Biochemist: The target is a DUF4145 domain-containing protein from Acetobacterium, and the binder is a 79-residue minibinder. Structures and outcomes alike are computed, each effect being inferred by comparing modelled interfaces, with nothing measured; whether any design really binds is unknown.
Target sequence: MKSNYEFLGDHFPALAMMGSLAEDYLYTDGNSCIIKLGLFGETIVNFMMELDNVEPPLMENTHANRIKVLKKEGLIAPGIDDIFYALRKARSKAVHQGYDSYDDAVILLEMAYNLGVWFMQVYGDYAYESVFPPPS
Starting binder sequence: MAKKTDKTAKVLVRFIRKIKYPDGSIEEEIQDYILTVKNLYEDENGLIIPESEKRKIVREMKAIAGFTPNMRLEIEQIN

Backbone model:
Amino acid sequence: MKSNYEFLGDHFPALAMMGSLAEDYLYTDGNSCIIKLGLFGETIVNFMMELDNVEPPLMENTHANRIKVLKKEGLIAPGIDDIFYALRKARSKAVHQGYDSYDDAVILLEMAYNLGVWFMQVYGDYAYESVFPPPS
Amino acid sequence: MAKKTDKTAKVLVRFIRKIKYPDGSIEEEIQDYILTVKNLYEDENGLIIPESEKRKIVREMKAIAGFTPNMRLEIEQIN
Repeated sequence: MKSNYEFLGDHFPALAMMGSLAEDYLYTDGNSCIIKLGLFGETIVNFMMELDNVEPPLMENTHANRIKVLKKEGLIAPGIDDIFYALRKARSKAVHQGYDSYDDAVILLEMAYNLGVWFMQVYGDYAYESVFPPPS
Repeated sequence: MAKKTDKTAKVLVRFIRKIKYPDGSIEEEIQDYILTVKNLYEDENGLIIPESEKRKIVREMKAIAGFTPNMRLEIEQIN
């Protein structure tokens, strides 16, 4: 079965793999799907720090603090910030409370796809054109 | 060997979005912007826009036009 995240493979194979694994979990284990999508978002933040040569946070080097540094540097657009926040909060809930919601996993998969397209266009190939119509 | 320069470049940024109508037809919406770019390098072949500056252009255009995944950009230096 073809992954909606395959487009990332040429530039960011780790992200393509994470997206594909999250899709594989969707119908059988919404908890694992959500956790994998959180890792997808965290990996994008780490790539942004590396590629833009951004200094790590002066305080604890947590995912939340890395996002704050990127925002302070003007590297995260407001709509993209909402996606990072949603993925981080959902992952925390999945890890600590065993949260498992198919409906939320579907929404988060779409949000992560949109984040992946943004990341590809900014950090990979700015001429990349996403599939039309958008995958479902 | 490329060296930092105080020279600037003008770039044409073309923001392209596809719109699919219910009858199956597709239309491209095109918005053009001319930007002045600084923090460049220069070698014997001319001005070089580093990847970090290209990323700033892409981020700015997506912020202005509103992000959708069915958009793409074309960037062309015009001086």
The first variant carries A65E, on the binder's helix. What does the mutation do to the interaction with the target?

Structural biologist: It is predicted to tighten the interaction, so A65E carries forward. The contacts don't really say why. A65 has no steady contact with the target, and neither does E65. The one change is nearby on the helix, where the binder's K62 now also packs against the target's V122.

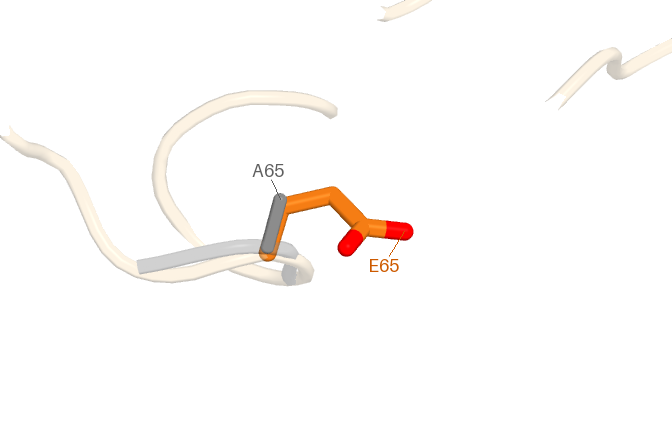
Close-up of A65E, with the old side chain in gray and the new one in orange; target residues are blue in these views, but none is close enough to be drawn here. Dashes in these pictures mark polar contacts in a single prediction; the discussion ignores those that don't recur across predictions.

Biochemist: Next is L73F, on the binder's third strand. What is the binding consequence?

Structural biologist: Reduced binding, by prediction, so the working design keeps L73. That leucine's backbone hydrogen-bonds with the backbone of the target's Y126. With F73 the model settles on no trustworthy placement, so there are no new contacts to read. Perhaps the phenylalanine is too bulky here.

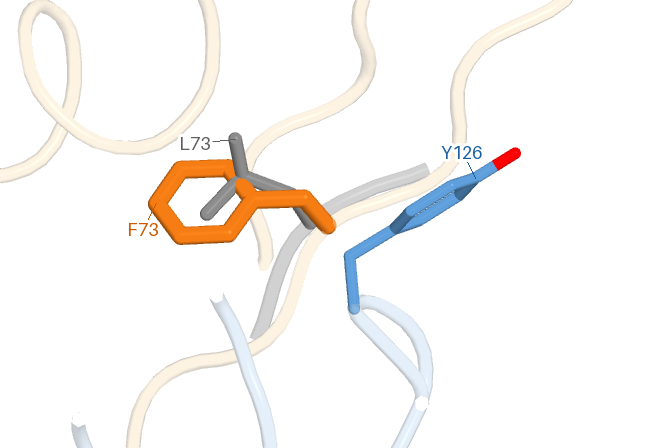
Close-up of L73F beside the target's Y126.

Biochemist: Then R55Y, on the helix. Keep, cut, or indifferent?

Structural biologist: Cut; binding is predicted to worsen by a large margin, and R55 stays. The arginine does several jobs: its side chain hydrogen-bonds to the backbone of the target's L51, forms a salt bridge with D52, and packs against V122 and Y123. The model can't place the tyrosine variant with confidence. A likely reason is that tyrosine has no positive charge to offer D52.

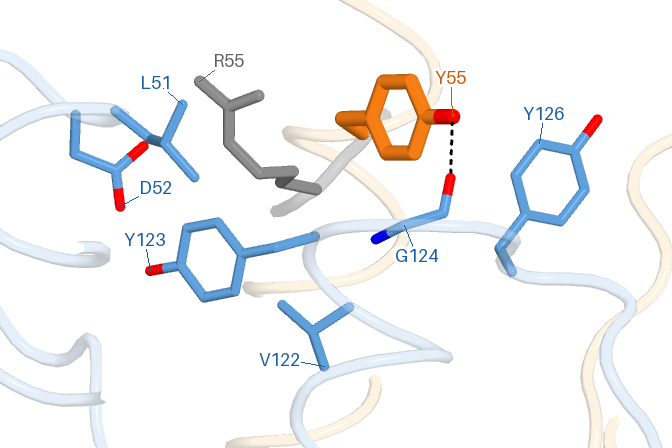
Close-up of R55Y with the target's L51, D52, V122 and Y123 among the residues drawn.

Biochemist: On the third strand, R72G. What's the verdict?

Structural biologist: Detrimental, the model predicts, so R72 is retained. R72 packs against the target's E129 and pairs with it in a salt bridge. Glycine has no side chain to do either, which probably explains the loss, though the variant's own pose is too uncertain to inspect.

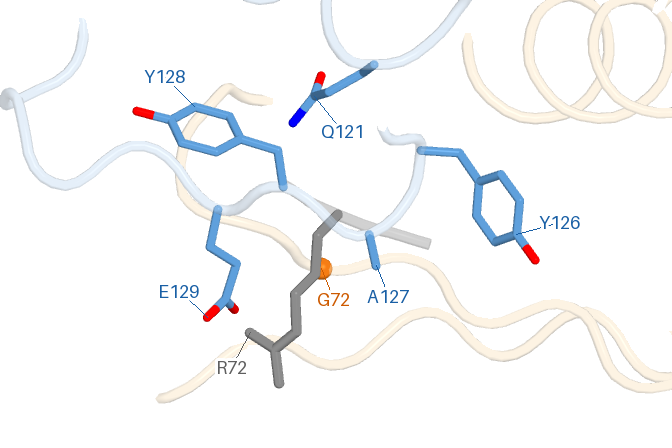
Close-up of R72G with the target's Q121, Y126, A127, Y128 and E129.

Biochemist: Back on the helix, R59W. Is that a gain or a loss for binding, in your view?

Structural biologist: Seemingly a loss, and a large one in the predictions; the working design is unchanged. R59 forms a salt bridge with the target's D52, hydrogen-bonds to Y123 and packs against L75. Tryptophan is big and aromatic but uncharged, so it presumably can't replace the pairing with D52. The model gives no reliable pose for it.

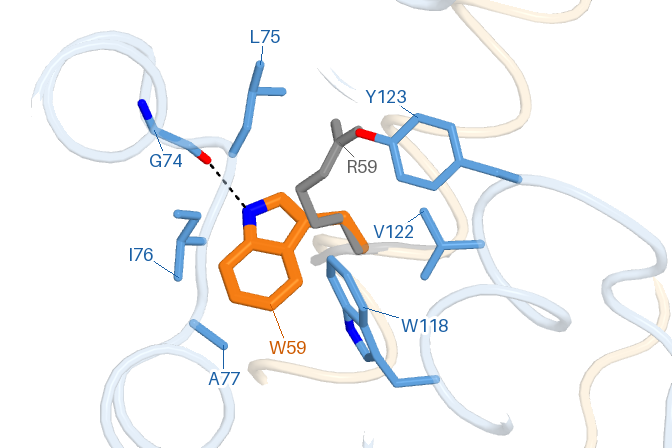
Close-up of R59W with the target's L75, W118, V122 and Y123 among the residues drawn.

Biochemist: Position 73 again, now with L73E. What does that do to the interaction?

Structural biologist: It loosens the interaction, according to the model, and L73 remains. The starting point is the same backbone pairing with the target's Y126, and again the variant yields no dependable pose. Placing a negative charge where leucine sat may be the problem, but that is inference.

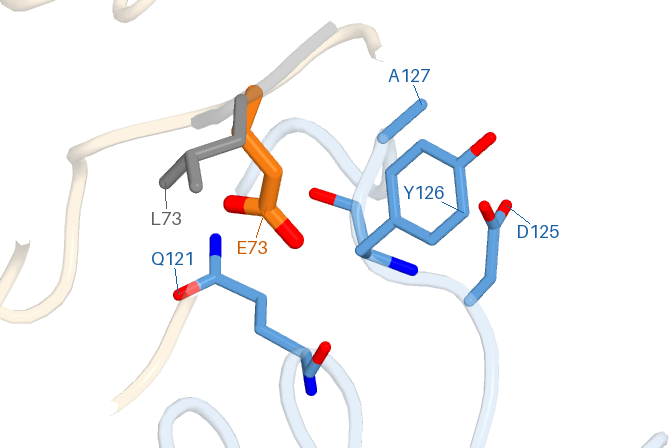
Close-up of L73E, the variant laid onto the earlier design's pose, with the target's Q121, D125, Y126 and A127.

Biochemist: And R55V, back at the helix arginine? Summarise the binding consequence.

Structural biologist: Strongly reduced binding is predicted, so R55 stays again. Valine is small and nonpolar. It can neither form the salt bridge with the target's D52 nor hydrogen-bond through its side chain to the backbone of L51, which likely accounts for the drop. The variant's pose is once more unclear.

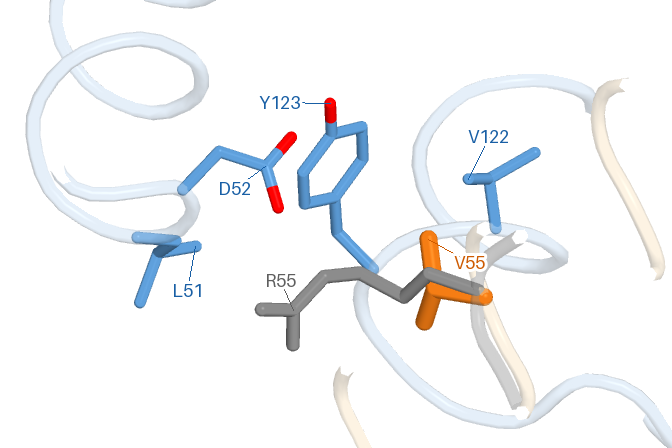
Close-up of R55V, the variant laid onto the earlier design's pose, with the target's L51, D52, V122 and Y123.

Biochemist: One residue earlier on the helix, K54V. Keep, cut, or indifferent?

Structural biologist: Keep; binding is predicted to improve, and K54V joins A65E in the working design. K54 makes no steady contact with the target, whereas V54 packs against Y126. A nonpolar side chain probably suits that aromatic neighbour better than a charged lysine does.

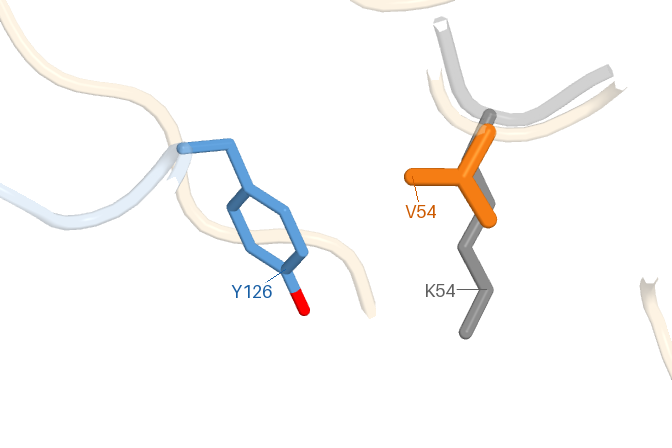
Close-up of K54V beside the target's Y126.

Biochemist: L73V puts a smaller nonpolar residue on the third strand. Verdict?

Structural biologist: Detrimental, by prediction, so L73 holds its place. This time there is a pose to examine. V73 packs against the target's Y126, but the backbone hydrogen bond with that residue no longer appears, and the binder's K18 stops packing against E129. The new packing seems not to repay those losses.

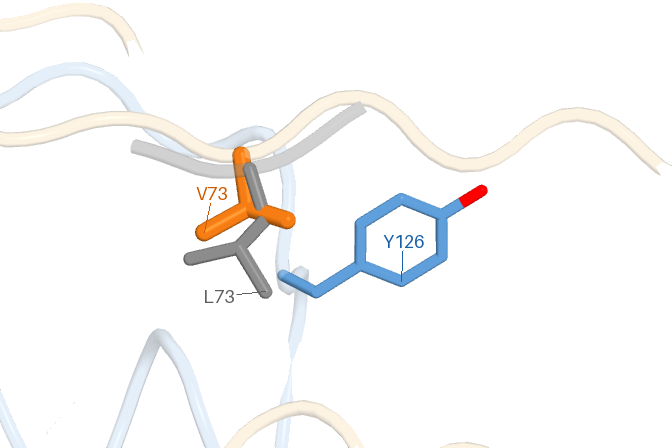
Close-up of L73V beside the target's Y126.

Biochemist: On the first strand, K20Y. A gain or a loss, would you say?

Structural biologist: Seemingly a gain, and a large one as modelled; K20Y is carried forward. K20 packs against the target's F132, while Y20 packs against P133 and P134. An aromatic ring is a good partner for prolines, which may be the main benefit. L73 also begins packing against Y126, and P69 keeps a backbone hydrogen bond with S130. Against that, K62 loses its packing on Q121 and F67 its packing on N114, so the gain doesn't come from simply adding contacts.

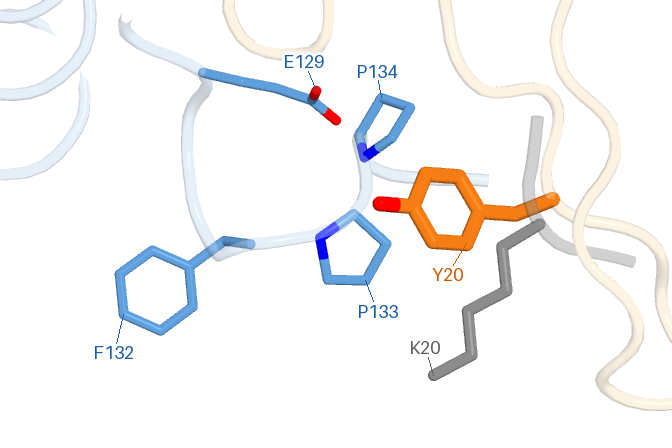
Close-up of K20Y with the target's E129, F132, P133 and P134.

Biochemist: R55W brings a large aromatic to the helix arginine's position. What happens to the interaction?

Structural biologist: The model expects it to loosen greatly, and R55 survives another challenge. As with tyrosine and valine, the positive charge facing the target's D52 is gone, and no convincing pose emerges. Since a small side chain and two large aromatic ones all fail here, the missing charge looks a likelier cause than size.

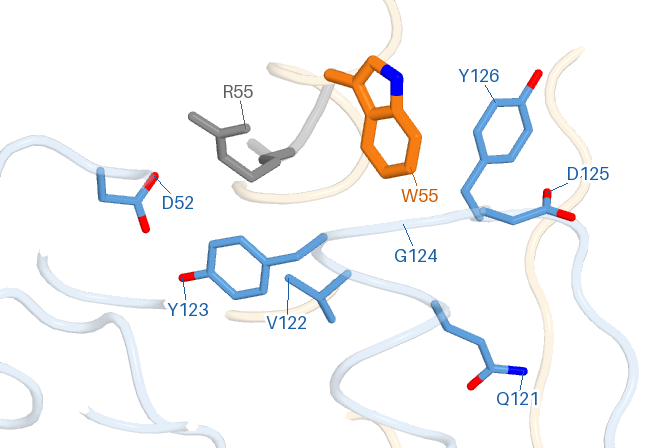
Close-up of R55W with the target's D52, V122, Y123 and Y126 among the residues drawn.

Biochemist: Now the loop before the third strand, with P69V. What is the binding consequence?

Structural biologist: Binding is predicted to fall sharply, so P69 stays. The proline packs against the target's V117, and its backbone hydrogen-bonds with that of S130. V69 packs against N114 instead, without either of those contacts, and the neighbouring F67 loses its packing on V117. Valine lacks proline's rigid ring, so the loop may hold its shape less well.

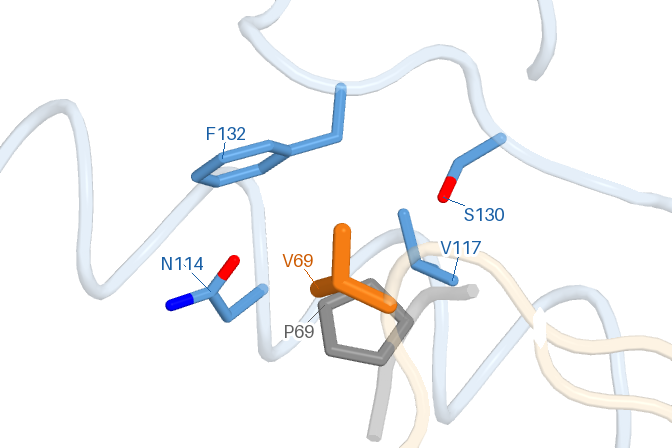
Close-up of P69V with the target's N114, V117, S130 and F132.

Biochemist: I75M, near the end of the third strand. Keep, cut, or indifferent?

Structural biologist: Indifferent; predicted binding is about flat, and the working design keeps I75. Isoleucine and methionine both pack against the target's Y126. Both are nonpolar and of similar size, which plausibly makes them interchangeable here.

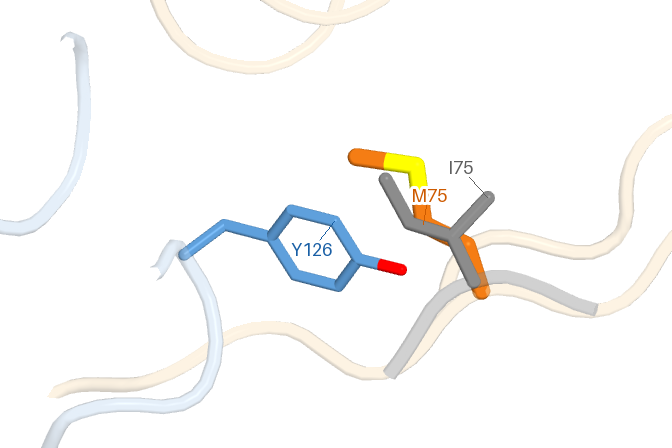
Close-up of I75M beside the target's Y126.

Biochemist: On the helix again, K62H. Verdict?

Structural biologist: Beneficial, in the model's estimate, so K62H enters the working design. K62 hydrogen-bonds to the target's Q121 and packs against W118 and V122. H62 keeps the hydrogen bond but not the packing. The contacts therefore show what is preserved, not why the variant improves.

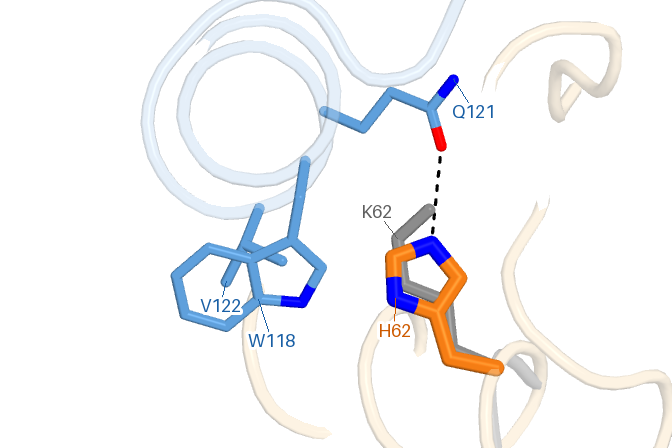
Close-up of K62H with the target's W118, Q121 and V122.

Biochemist: K18M, on the first strand: a gain or a loss?

Structural biologist: Seemingly a loss, on the predictions, so K18 remains. The lysine packs against the target's E129 and forms a salt bridge with it. Uncharged methionine can't make that pairing, and M18 has only marginal contact with E129. The effect reaches further: Y20 comes away from P133 and P134, and N70 loses its packing on P134.

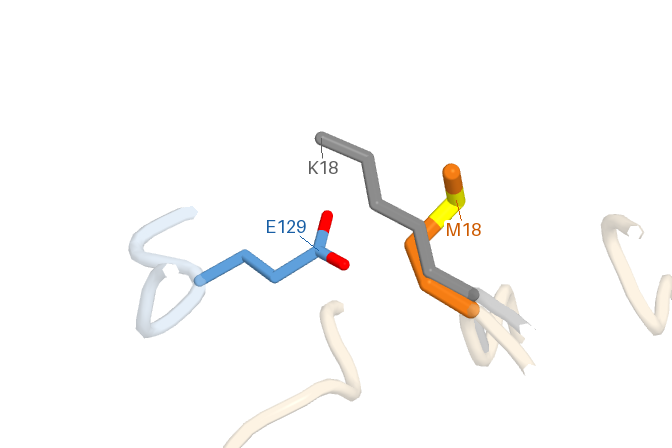
Close-up of K18M beside the target's E129.

Biochemist: R72F puts an aromatic where glycine was tried before. What does it do to the interaction?

Structural biologist: It loosens the interaction severely, as predicted, and R72 is kept. In the working design, R72 packs against the target's A127 and E129 and forms a salt bridge with E129. F72 is left with only a faint contact to Q121. The whole binder shifts, Y20 leaves the two prolines, and P69 loses its backbone bond with S130. As with glycine, the lost positive charge is a reasonable suspect.

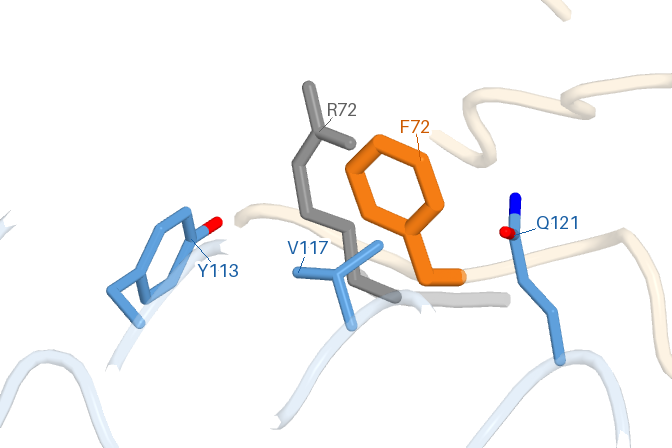
Close-up of R72F, the old binder laid onto the new pose, with the target's Y113, V117 and Q121.

Biochemist: Position 75 once more, with I75E. What's the consequence for binding?

Structural biologist: Greatly reduced binding, the model predicts, so I75 stays. This is a useful warning about counting contacts: E75 still packs against the target's Y126 and even adds a hydrogen bond to it. A likely reason is that a charged group is a poor substitute for a nonpolar one against that aromatic residue.

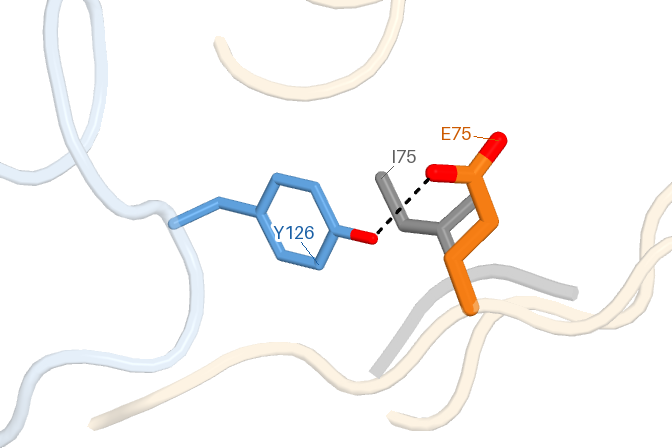
Close-up of I75E beside the target's Y126.

Biochemist: And H62F, on the helix. Keep, cut, or indifferent?

Structural biologist: Cut; binding is predicted to worsen by a wide margin, and H62 stays. F62 packs against the target's W118, Q121 and V122, more packing than histidine has, but it can't hydrogen-bond to Q121 through its side chain. Y20 also loses P133 and P134, and N70 loses P134. Extra nonpolar surface apparently doesn't make up for those changes.

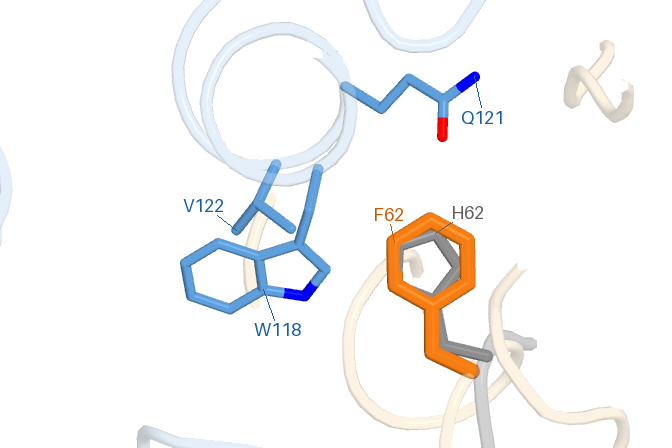
Close-up of H62F with the target's W118, Q121 and V122.

Biochemist: So which design is the overall best?

Structural biologist: The one carrying A65E, K54V, K20Y and K62H, predicted to be far better than the start.
Best binder sequence: MAKKTDKTAKVLVRFIRKIYYPDGSIEEEIQDYILTVKNLYEDENGLIIPESEVRKIVREMHAIEGFTPNMRLEIEQIN

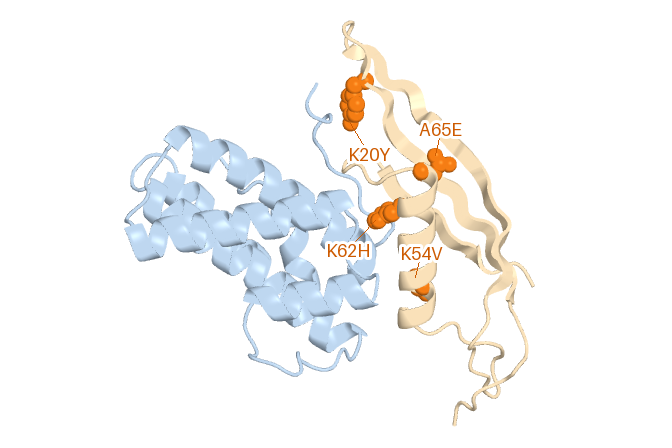
The whole final complex, with the target in pale blue, the binder in pale orange, and the side chains that differ from the start shown as orange spheres.

Biochemist: What does this target want from a binder?

Structural biologist: Above all, the predictions favor positive charge opposite its acidic residues. On the helix, R55 and R59 face the target's D52; on the strands, K18 and R72 face E129. Every uncharged replacement tried at these four positions scores worse, so avoid trading them for nonpolar or aromatic side chains.

Around the target's Y126, the predictions favor nonpolar residues: valine at 54, leucine at 73, and isoleucine or methionine at 75. Position 73 is fussy, since phenylalanine, valine and glutamate all do worse. Avoid glutamate at 75 too, even though it gains a hydrogen bond.

At position 20, tyrosine is favored against P133 and P134. At 62, choose a polar side chain that can hydrogen-bond to Q121: histidine is predicted to beat lysine, and phenylalanine fares badly. Keep proline at 69, where valine costs a lot. Glutamate at 65 also helps in the model, but without a contact to explain it, that one is a result to note rather than a rule.